The target is the bacterial segregation and condensation protein B: MDNHGILESLLFTAGDEGLDEKQLLEILDISKDQLVELIENYSSHGLIIQRFGTTYVLTTKKEAATYIEQLIEQKSQMKLSQAAMEVLSIIAYNQPLSRSDIELIRSIKFRMVRSRH

The starting nanobody, numbered sequentially along its chain like the target, is: QVQLQESGGGLVQAGGSLRLSCAASRSVGIIPRMNWYRQPPGMQRELVATIKLSDGINYADSVKGRFTISRDRARNTVYLQMNSLKPEDTGVYYCNAQVIRGRSLDEEDYWGQGTQVTVSS

Computed backbone of the complex, before any changes:
């Protein structure tokens, strides 16, 4: 595996926290100039390498933003549907509602108007 | 631990301008939304502007045409350019980020400490 593949694999494994420049130089056994070249030449369909001080992180391209937003919205709608079913179960069994349950009911009212869930 | 750091607040005369900045202390993950809030003296915190991951932007009606939110992706910094400032714009301005961490797609809220903006007549 070449240094491009190793770099990508390391940053993927490190996730959101990324890896410091020193760690990358040590693991890859390369010079700083070689690391800078690898970073600058990184190419992918959907990912980029971003720098935060001396830390590098693998993240998504700007062009993917609207698709990522849709994914996050889907997750949020699923949580509201699950919470609505939990509240309905509490009401159906004549159980006391907590303050958290009341706040949750308020937050889901617009979803239930639109939803088949 | 992620911390958001606001800067650029201060004292300015009515009609003046200020530019606020918000930067994360370290890598945080995907940030679907960055927000500016303000808290006027003796009042509740209110939303001022939002910038989405897609660069979709929304403003409160009270600031439209005067304030501009923007982002420098290379510096991971969000800005609020405040022009034509009024005394009613006085308050503590807070940066807020909704962050996705890990693979759960759960959002976490992060808040800055706030920066004071004072507009004198």

All structures and effects described here are computed, and none has been measured in an experiment.

We begin with V28→I in the binder's CDR1 and K52→S in CDR2, which leave predicted binding essentially unchanged. V28 only grazes the target's D16, and isoleucine finds no lasting partner. At position 52, the lysine rests against the target's E69, whereas serine hydrogen-bonds to it, so the positive charge appears dispensable. The starting sequence remains our working design, the one each new variant is compared with.

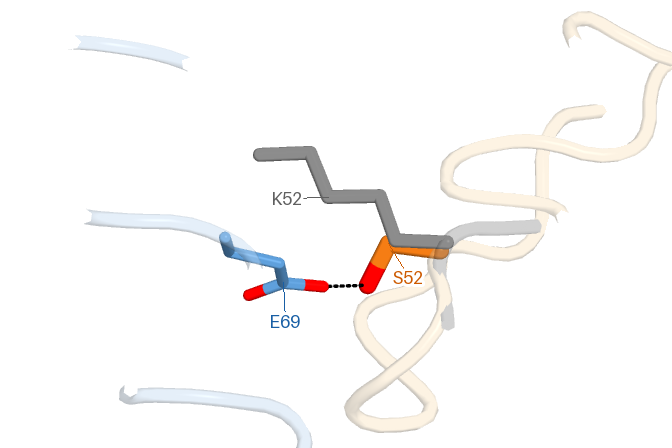
K52→S is shown beside the target's E69, with the old side chain in gray, the new one in orange and target residues in blue. Dashes in these pictures mark polar contacts in a single prediction; the discussion ignores those that don't recur across predictions.

Next, S27→D in CDR1 and R101→W in CDR3 give a large predicted loss. The binder's S27 hydrogen-bonds to the backbone of the target's D16 and lies against F52, while R101 just brushes the target's D16 and E17. The variant cannot be placed reliably. Adding an acid and removing a base near these acidic residues could cause repulsion, but we cannot separate the mutations. Neither is kept.

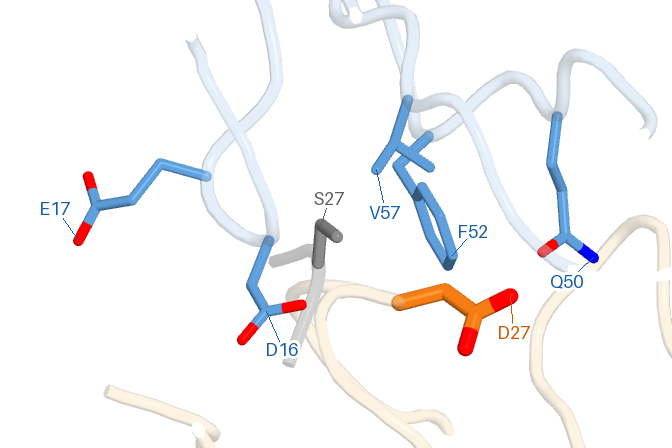
S27→D, laid onto the earlier design's pose, is shown with the target's D16, E17 and F52.

With S27→K and G29→T, both in CDR1, predicted binding is weaker. Lysine reaches the target's F52 and T55, and threonine settles against its V57 and T59, where glycine only skimmed D16. However, the serine's bond to the D16 backbone is gone, as is a hydrogen bond from the binder's framework residue N76 to the target's Q50. The new packing apparently does not compensate, and we drop the pair.

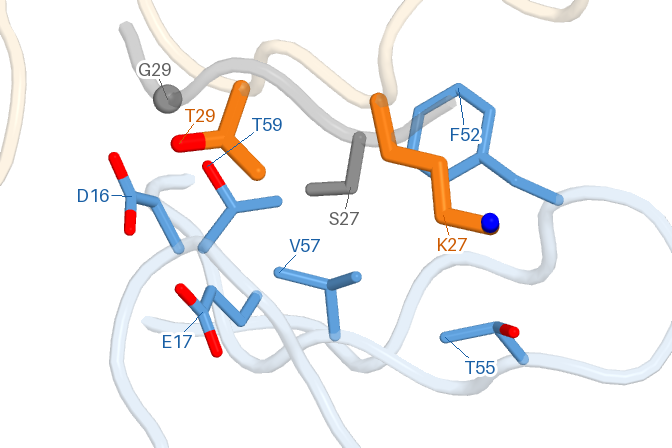
S27→K and G29→T are shown with the target's D16, F52, T55, V57 and T59.

R26→K in CDR1 with S54→T in CDR2 scores below the working design. Threonine preserves the serine's hydrogen bonds to the target's E69 and adds contact with A65. Lysine keeps the arginine's charge but loses its salt bridge to the target's E17, which may be the costlier change. Elsewhere, the binder's K52 leaves E69 and its D106 leaves the target's K79. Both mutations are set aside.

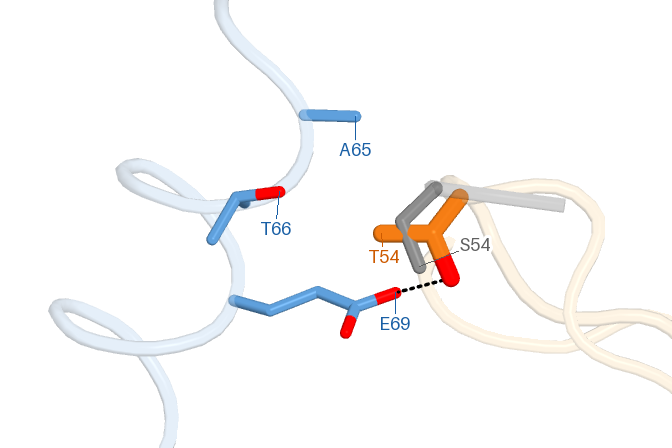
S54→T is shown with the target's A65, T66 and E69.

G29→Y, on its own, is computed to be strongly unfavorable. The glycine hardly touches the target's D16, yet with tyrosine there is no dependable pose. Glycine takes up little room and allows backbone angles that other residues resist, and CDR1 may need either property here. The glycine stays.

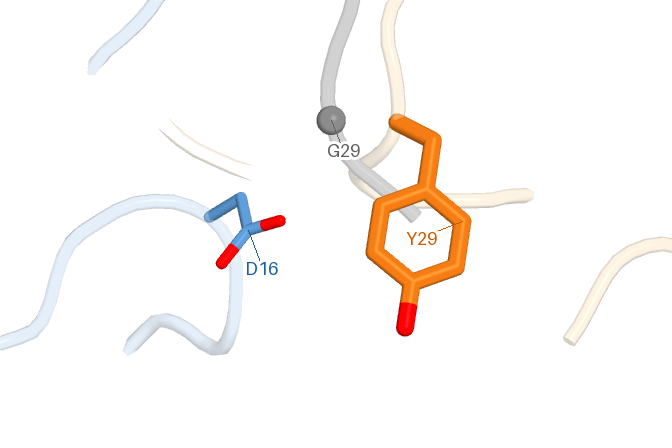
G29→Y is shown beside the target's D16.

In CDR3, D106→Y brings a predicted loss. The aspartate forms salt bridges with the target's K75 and K79, which a neutral aromatic ring cannot reproduce. That is a plausible cause, although the variant's placement is too uncertain to tell us what tyrosine does instead. We retain the aspartate.

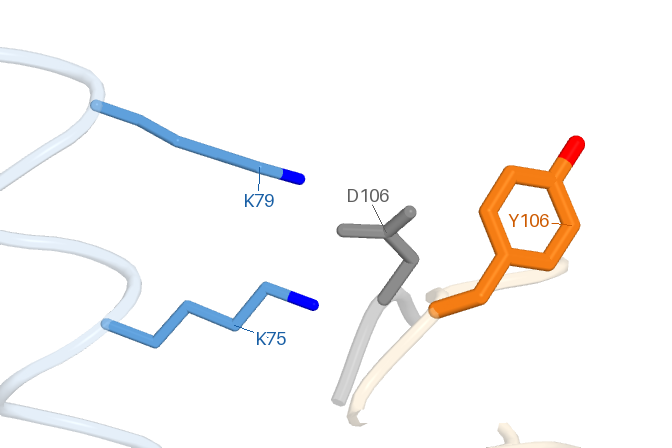
D106→Y is shown with the target's K75 and K79.

Now take S27→R in CDR1 with I100→L in CDR3, for which predicted binding is weaker. Leucine sits against the target's I72, as isoleucine did. Arginine lies across the target's F52 and V57 and hydrogen-bonds to T59, but gives up the bond to D16. The binder's R103 gains contact with the target's F12, while its R73 and N76 lose their hydrogen bonds to Q50. A long side chain at 27 may displace the neighboring framework, and the pair is discarded.

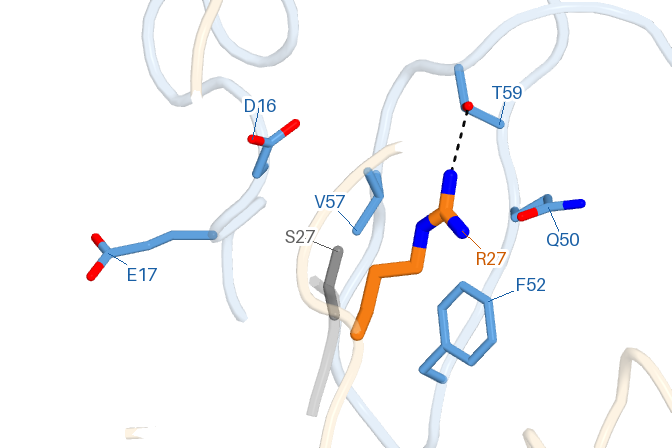
S27→R is shown with the target's D16, Q50, F52, V57 and T59.

L53→M in CDR2 makes no appreciable difference to the prediction. Both side chains nestle against A65, I68 and E69 on a target helix, and the backbone hydrogen bond to E69 survives. This patch seems to accept either flexible, nonpolar residue, so we stay with leucine.

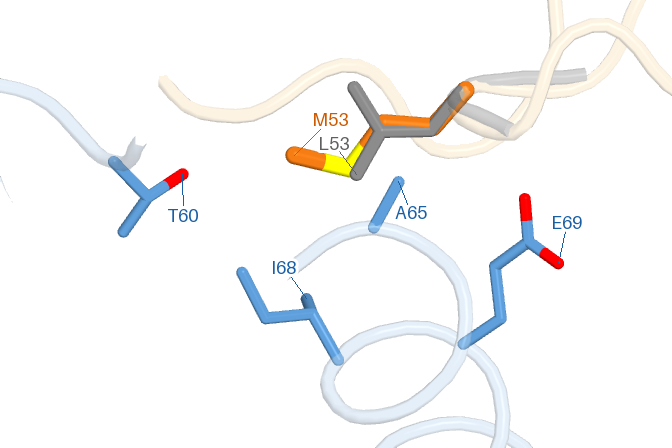
L53→M is shown with the target's A65, I68 and E69.

Q98→E and I100→V, both in CDR3, produce a predicted gain. Neither residue at 98 holds a contact with the target, and valine covers the target's I72 as isoleucine did. The differences lie elsewhere: the binder's N76 adds a hydrogen bond to the backbone of the target's R51, while D106 loses its salt bridge to K79. The binder may sit a little differently, but we cannot credit either mutation alone. Both enter the working design.

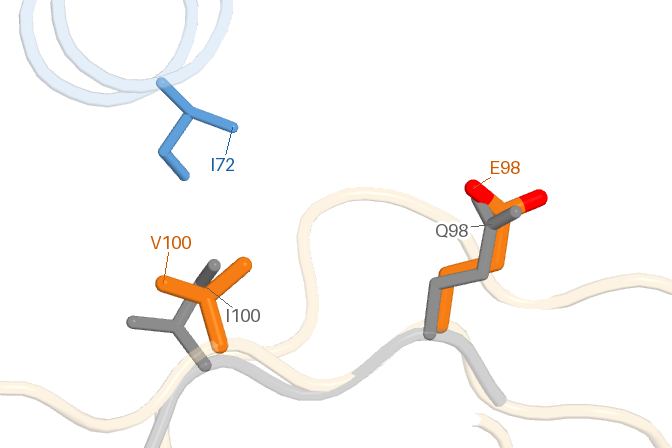
I100→V and Q98→E are shown with the target's I72.

For L53→H in CDR2 with E107→H in CDR3, the computed result is a large loss. The binder's E107 only skirts the target's I72 and S76, whereas L53 fills the patch formed by A65, I68 and E69. No trustworthy pose emerges. A polar ring may suit that patch less than leucine or methionine, although the change at 107 could contribute. Neither histidine is kept.

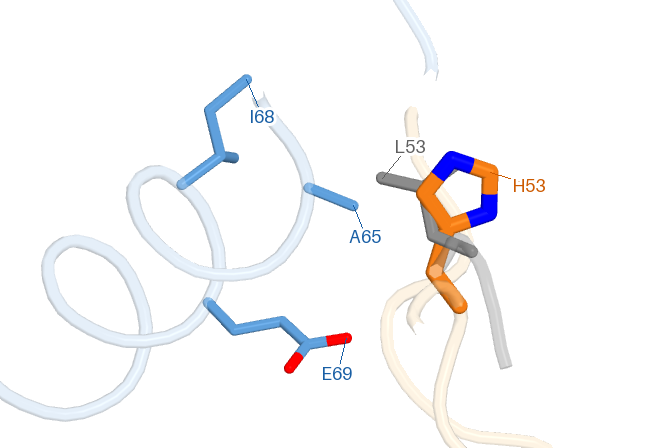
L53→H is shown with the target's A65, I68 and E69.

K52→R in CDR2 scores level with the working design. The lysine now makes only glancing contact with the target's E69, and arginine does the same. Having opposite charges nearby does not guarantee a salt bridge, and we leave the lysine in place.

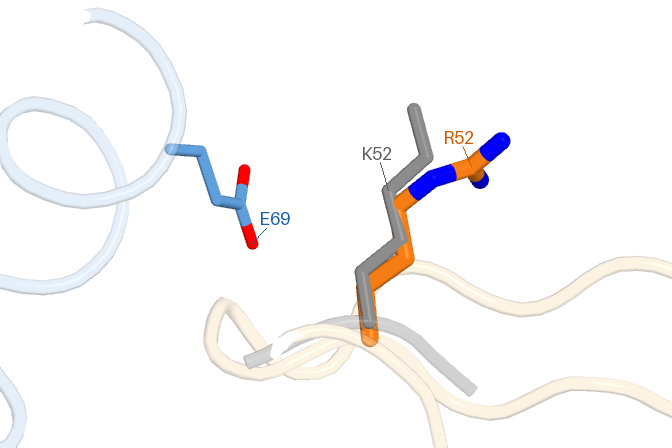
K52→R is shown beside the target's E69.

Back in CDR1, S27→A with I30→Y is computed to be unfavorable. Tyrosine turns the isoleucine's faint contacts into a hydrogen bond with the target's T60 and packing against I68. Alanine, lacking the serine's hydroxyl, lets go of the target's D16, F52 and V57, and the binder's N76 loses its bonds to Q50 and R51. We drop both, without knowing how tyrosine would fare alone.

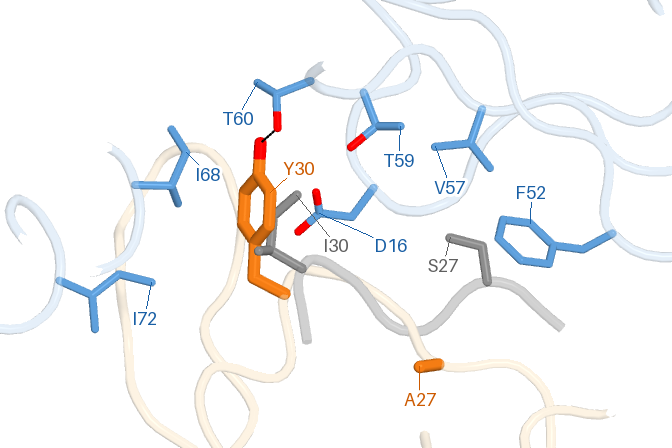
I30→Y and S27→A are shown with the target's D16, F52, V57, T60 and I68.

S27→T, with no other mutation, gives weaker predicted binding. Threonine retains a hydroxyl, yet it misses the target's D16 backbone and scarcely reaches F52. The binder's R26 and V28 pick up contacts with the target's E17 and D16, respectively, but N76 detaches from Q50, R51 and F52. Even an extra methyl group seems too much, suggesting that this site needs both serine's hydroxyl and its small size. Serine stays.

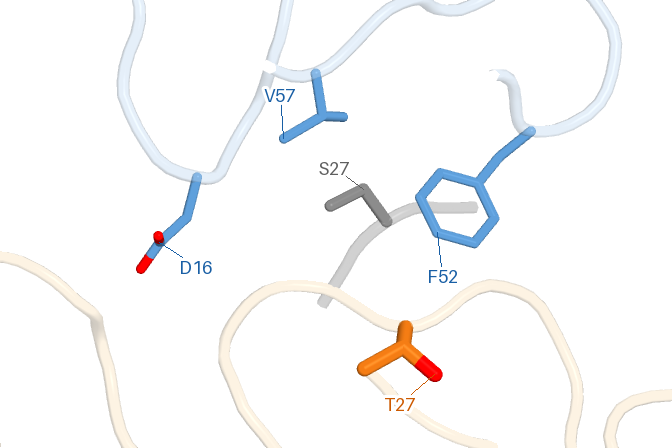
S27→T is shown with the target's D16, F52 and V57.

With P32→Y in CDR1 and G102→S in CDR3, predicted binding is stronger. Tyrosine keeps the proline's contact with the target's I72 and extends along the helix to E69. Serine preserves the glycine's backbone hydrogen bond to the target's D16 and adds one through its hydroxyl. Each builds on an existing contact, so either or both could explain the gain. We carry both forward.

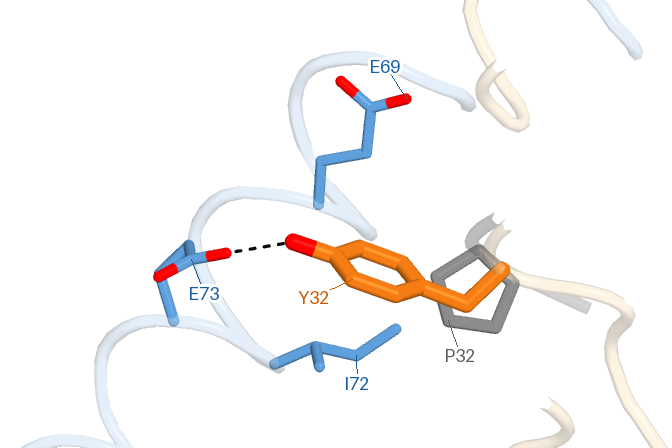
P32→Y is shown with the target's E69, I72 and E73.

G29→H in CDR1 scores far below the working design. Histidine touches and hydrogen-bonds to the target's D16, which glycine barely reached, but the binder's N76 loses its bonds to the target's Q50 and R51. As with threonine and tyrosine, a side chain here may disturb how the loop sits, at a cost that local contacts do not repay. We keep glycine.

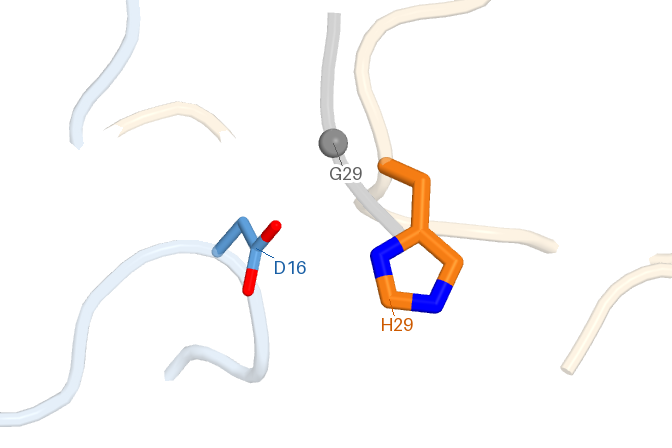
G29→H is shown beside the target's D16.

K52→R returns in the updated design, and the computed effect is neutral. Both lysine and arginine remain at the fringe of the target's E69. Together with the earlier serine variant, this suggests that position 52 contributes little, and the working design is unchanged.

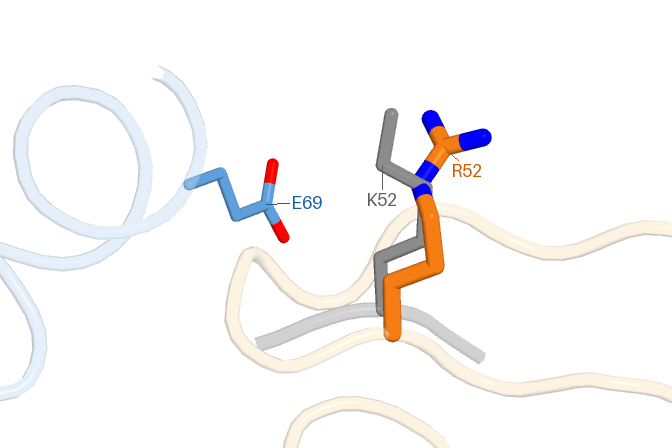
K52→R is shown with the target's E69 in the updated design.

Pairing G29→E in CDR1 with S102→A in CDR3 leads to a large predicted loss. Glutamate finds no stable partner and may be repelled by the target's D16, while alanine keeps only the backbone bond to D16. The whole binder shifts. Its R26 and V28 take over the target's F52 from S27, its L53 leaves I68, and its N76 leaves Q50. Given the other replacements of G29, we cannot blame the missing hydroxyl alone. Both mutations are dropped.

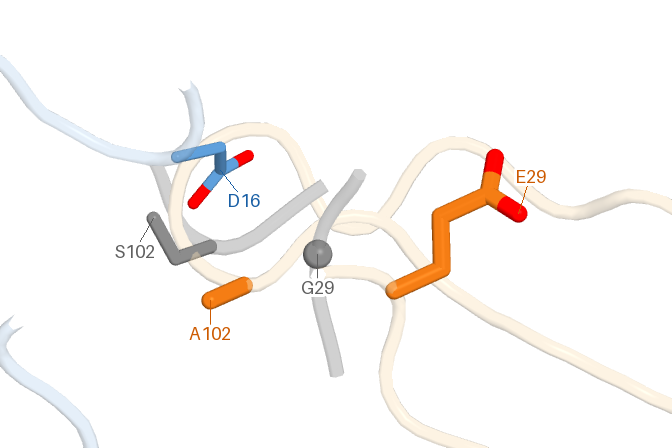
S102→A and G29→E are shown with the target's D16.

E108→R in CDR3 is computed to be favorable. Neither side chain makes a sustained contact with the target, but the binder's R101 gains a salt bridge to the target's E17, while its E107 loses a hydrogen bond to S76. The effect looks indirect: reversing the charge may rearrange CDR3 or help it approach the acidic loop. Arginine joins the working design.

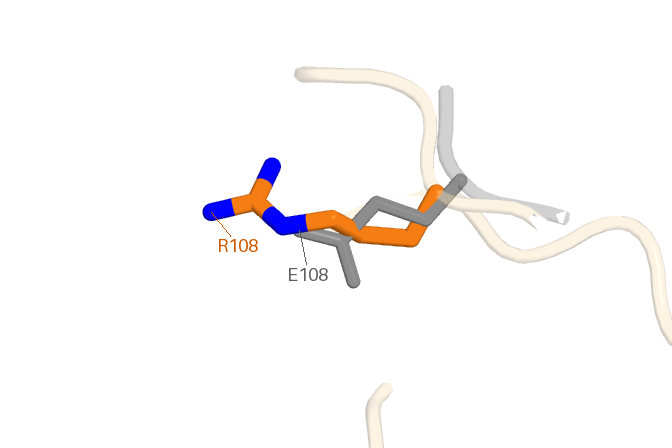
E108→R is shown with no target residue close enough to be drawn.

M34→L in CDR1 yields neither a predicted gain nor a loss. Neither residue engages the target, and a new contact between the binder's N76 and the target's Q50 brings no evident benefit. We keep methionine.

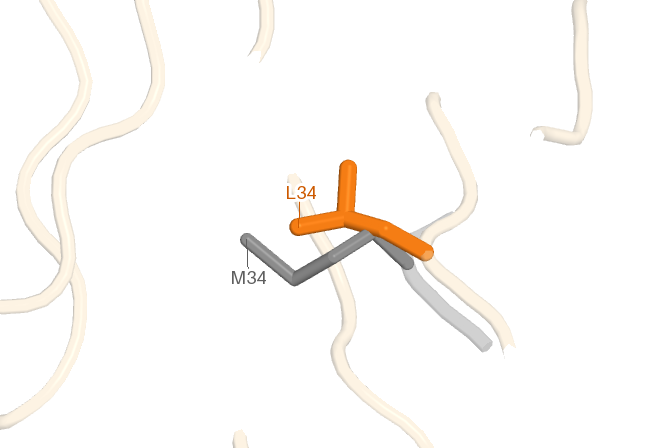
M34→L is shown with no target residue near enough to appear.

The best design overall therefore carries P32→Y, Q98→E, I100→V, G102→S and E108→R. It scores far above the starting nanobody, although its modelled interface is only moderately confident.

Its sequence is: QVQLQESGGGLVQAGGSLRLSCAASRSVGIIYRMNWYRQPPGMQRELVATIKLSDGINYADSVKGRFTISRDRARNTVYLQMNSLKPEDTGVYYCNAEVVRSRSLDERDYWGQGTQVTVSS

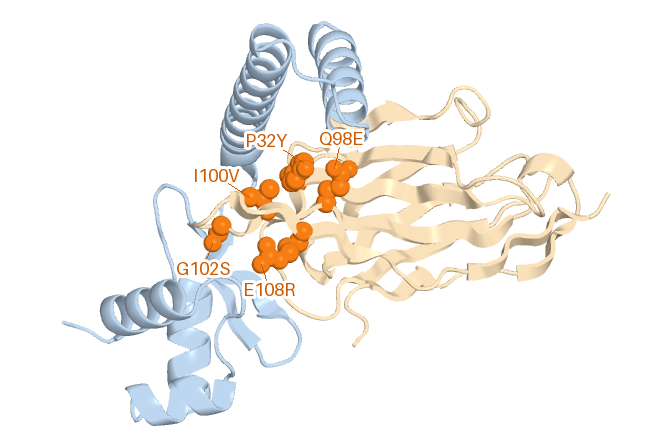
The final complex is shown with the target in pale blue, the binder in pale orange and side chains that differ from the start as orange spheres.

So what does this target want? Along its strands and acidic loop, the predictions favor a compact CDR1. Serine at binder position 27 bonds to the target's D16 backbone and fits against F52 and V57, while glycine at 29 appears to let the loop sit properly. The framework's N76 bonds to the target's Q50 and R51, and the Q50 bond is missing from many weaker variants. From CDR3, the predictions favor positive charge and hydrogen-bond donors, with R101 pairing with the target's D16 and E17, S102 bonding to D16, and R103 resting on F12.

On the target's helical face, they favor nonpolar packing supported by hydrogen bonds. Binder position 53 takes leucine or methionine against A65 and I68, and the backbone and hydroxyl of S54 hold E69. The binder's Y32 and V100 cover the target's I72, and its S104 and L105 hold K75, with the leucine also reaching L71. Just outside the interface, arginine is preferred to glutamate at binder position 108.

The predictions argue against replacing the binder's S27 or G29 and against tyrosine at 106. Less firmly, since these mutations came in pairs, they discourage new acids near the target's D16 and E17, lysine at binder position 26 and histidine at 53. Above all, they favor adding contacts where the existing hydrogen bonds around the target's D16 and Q50 can stay intact.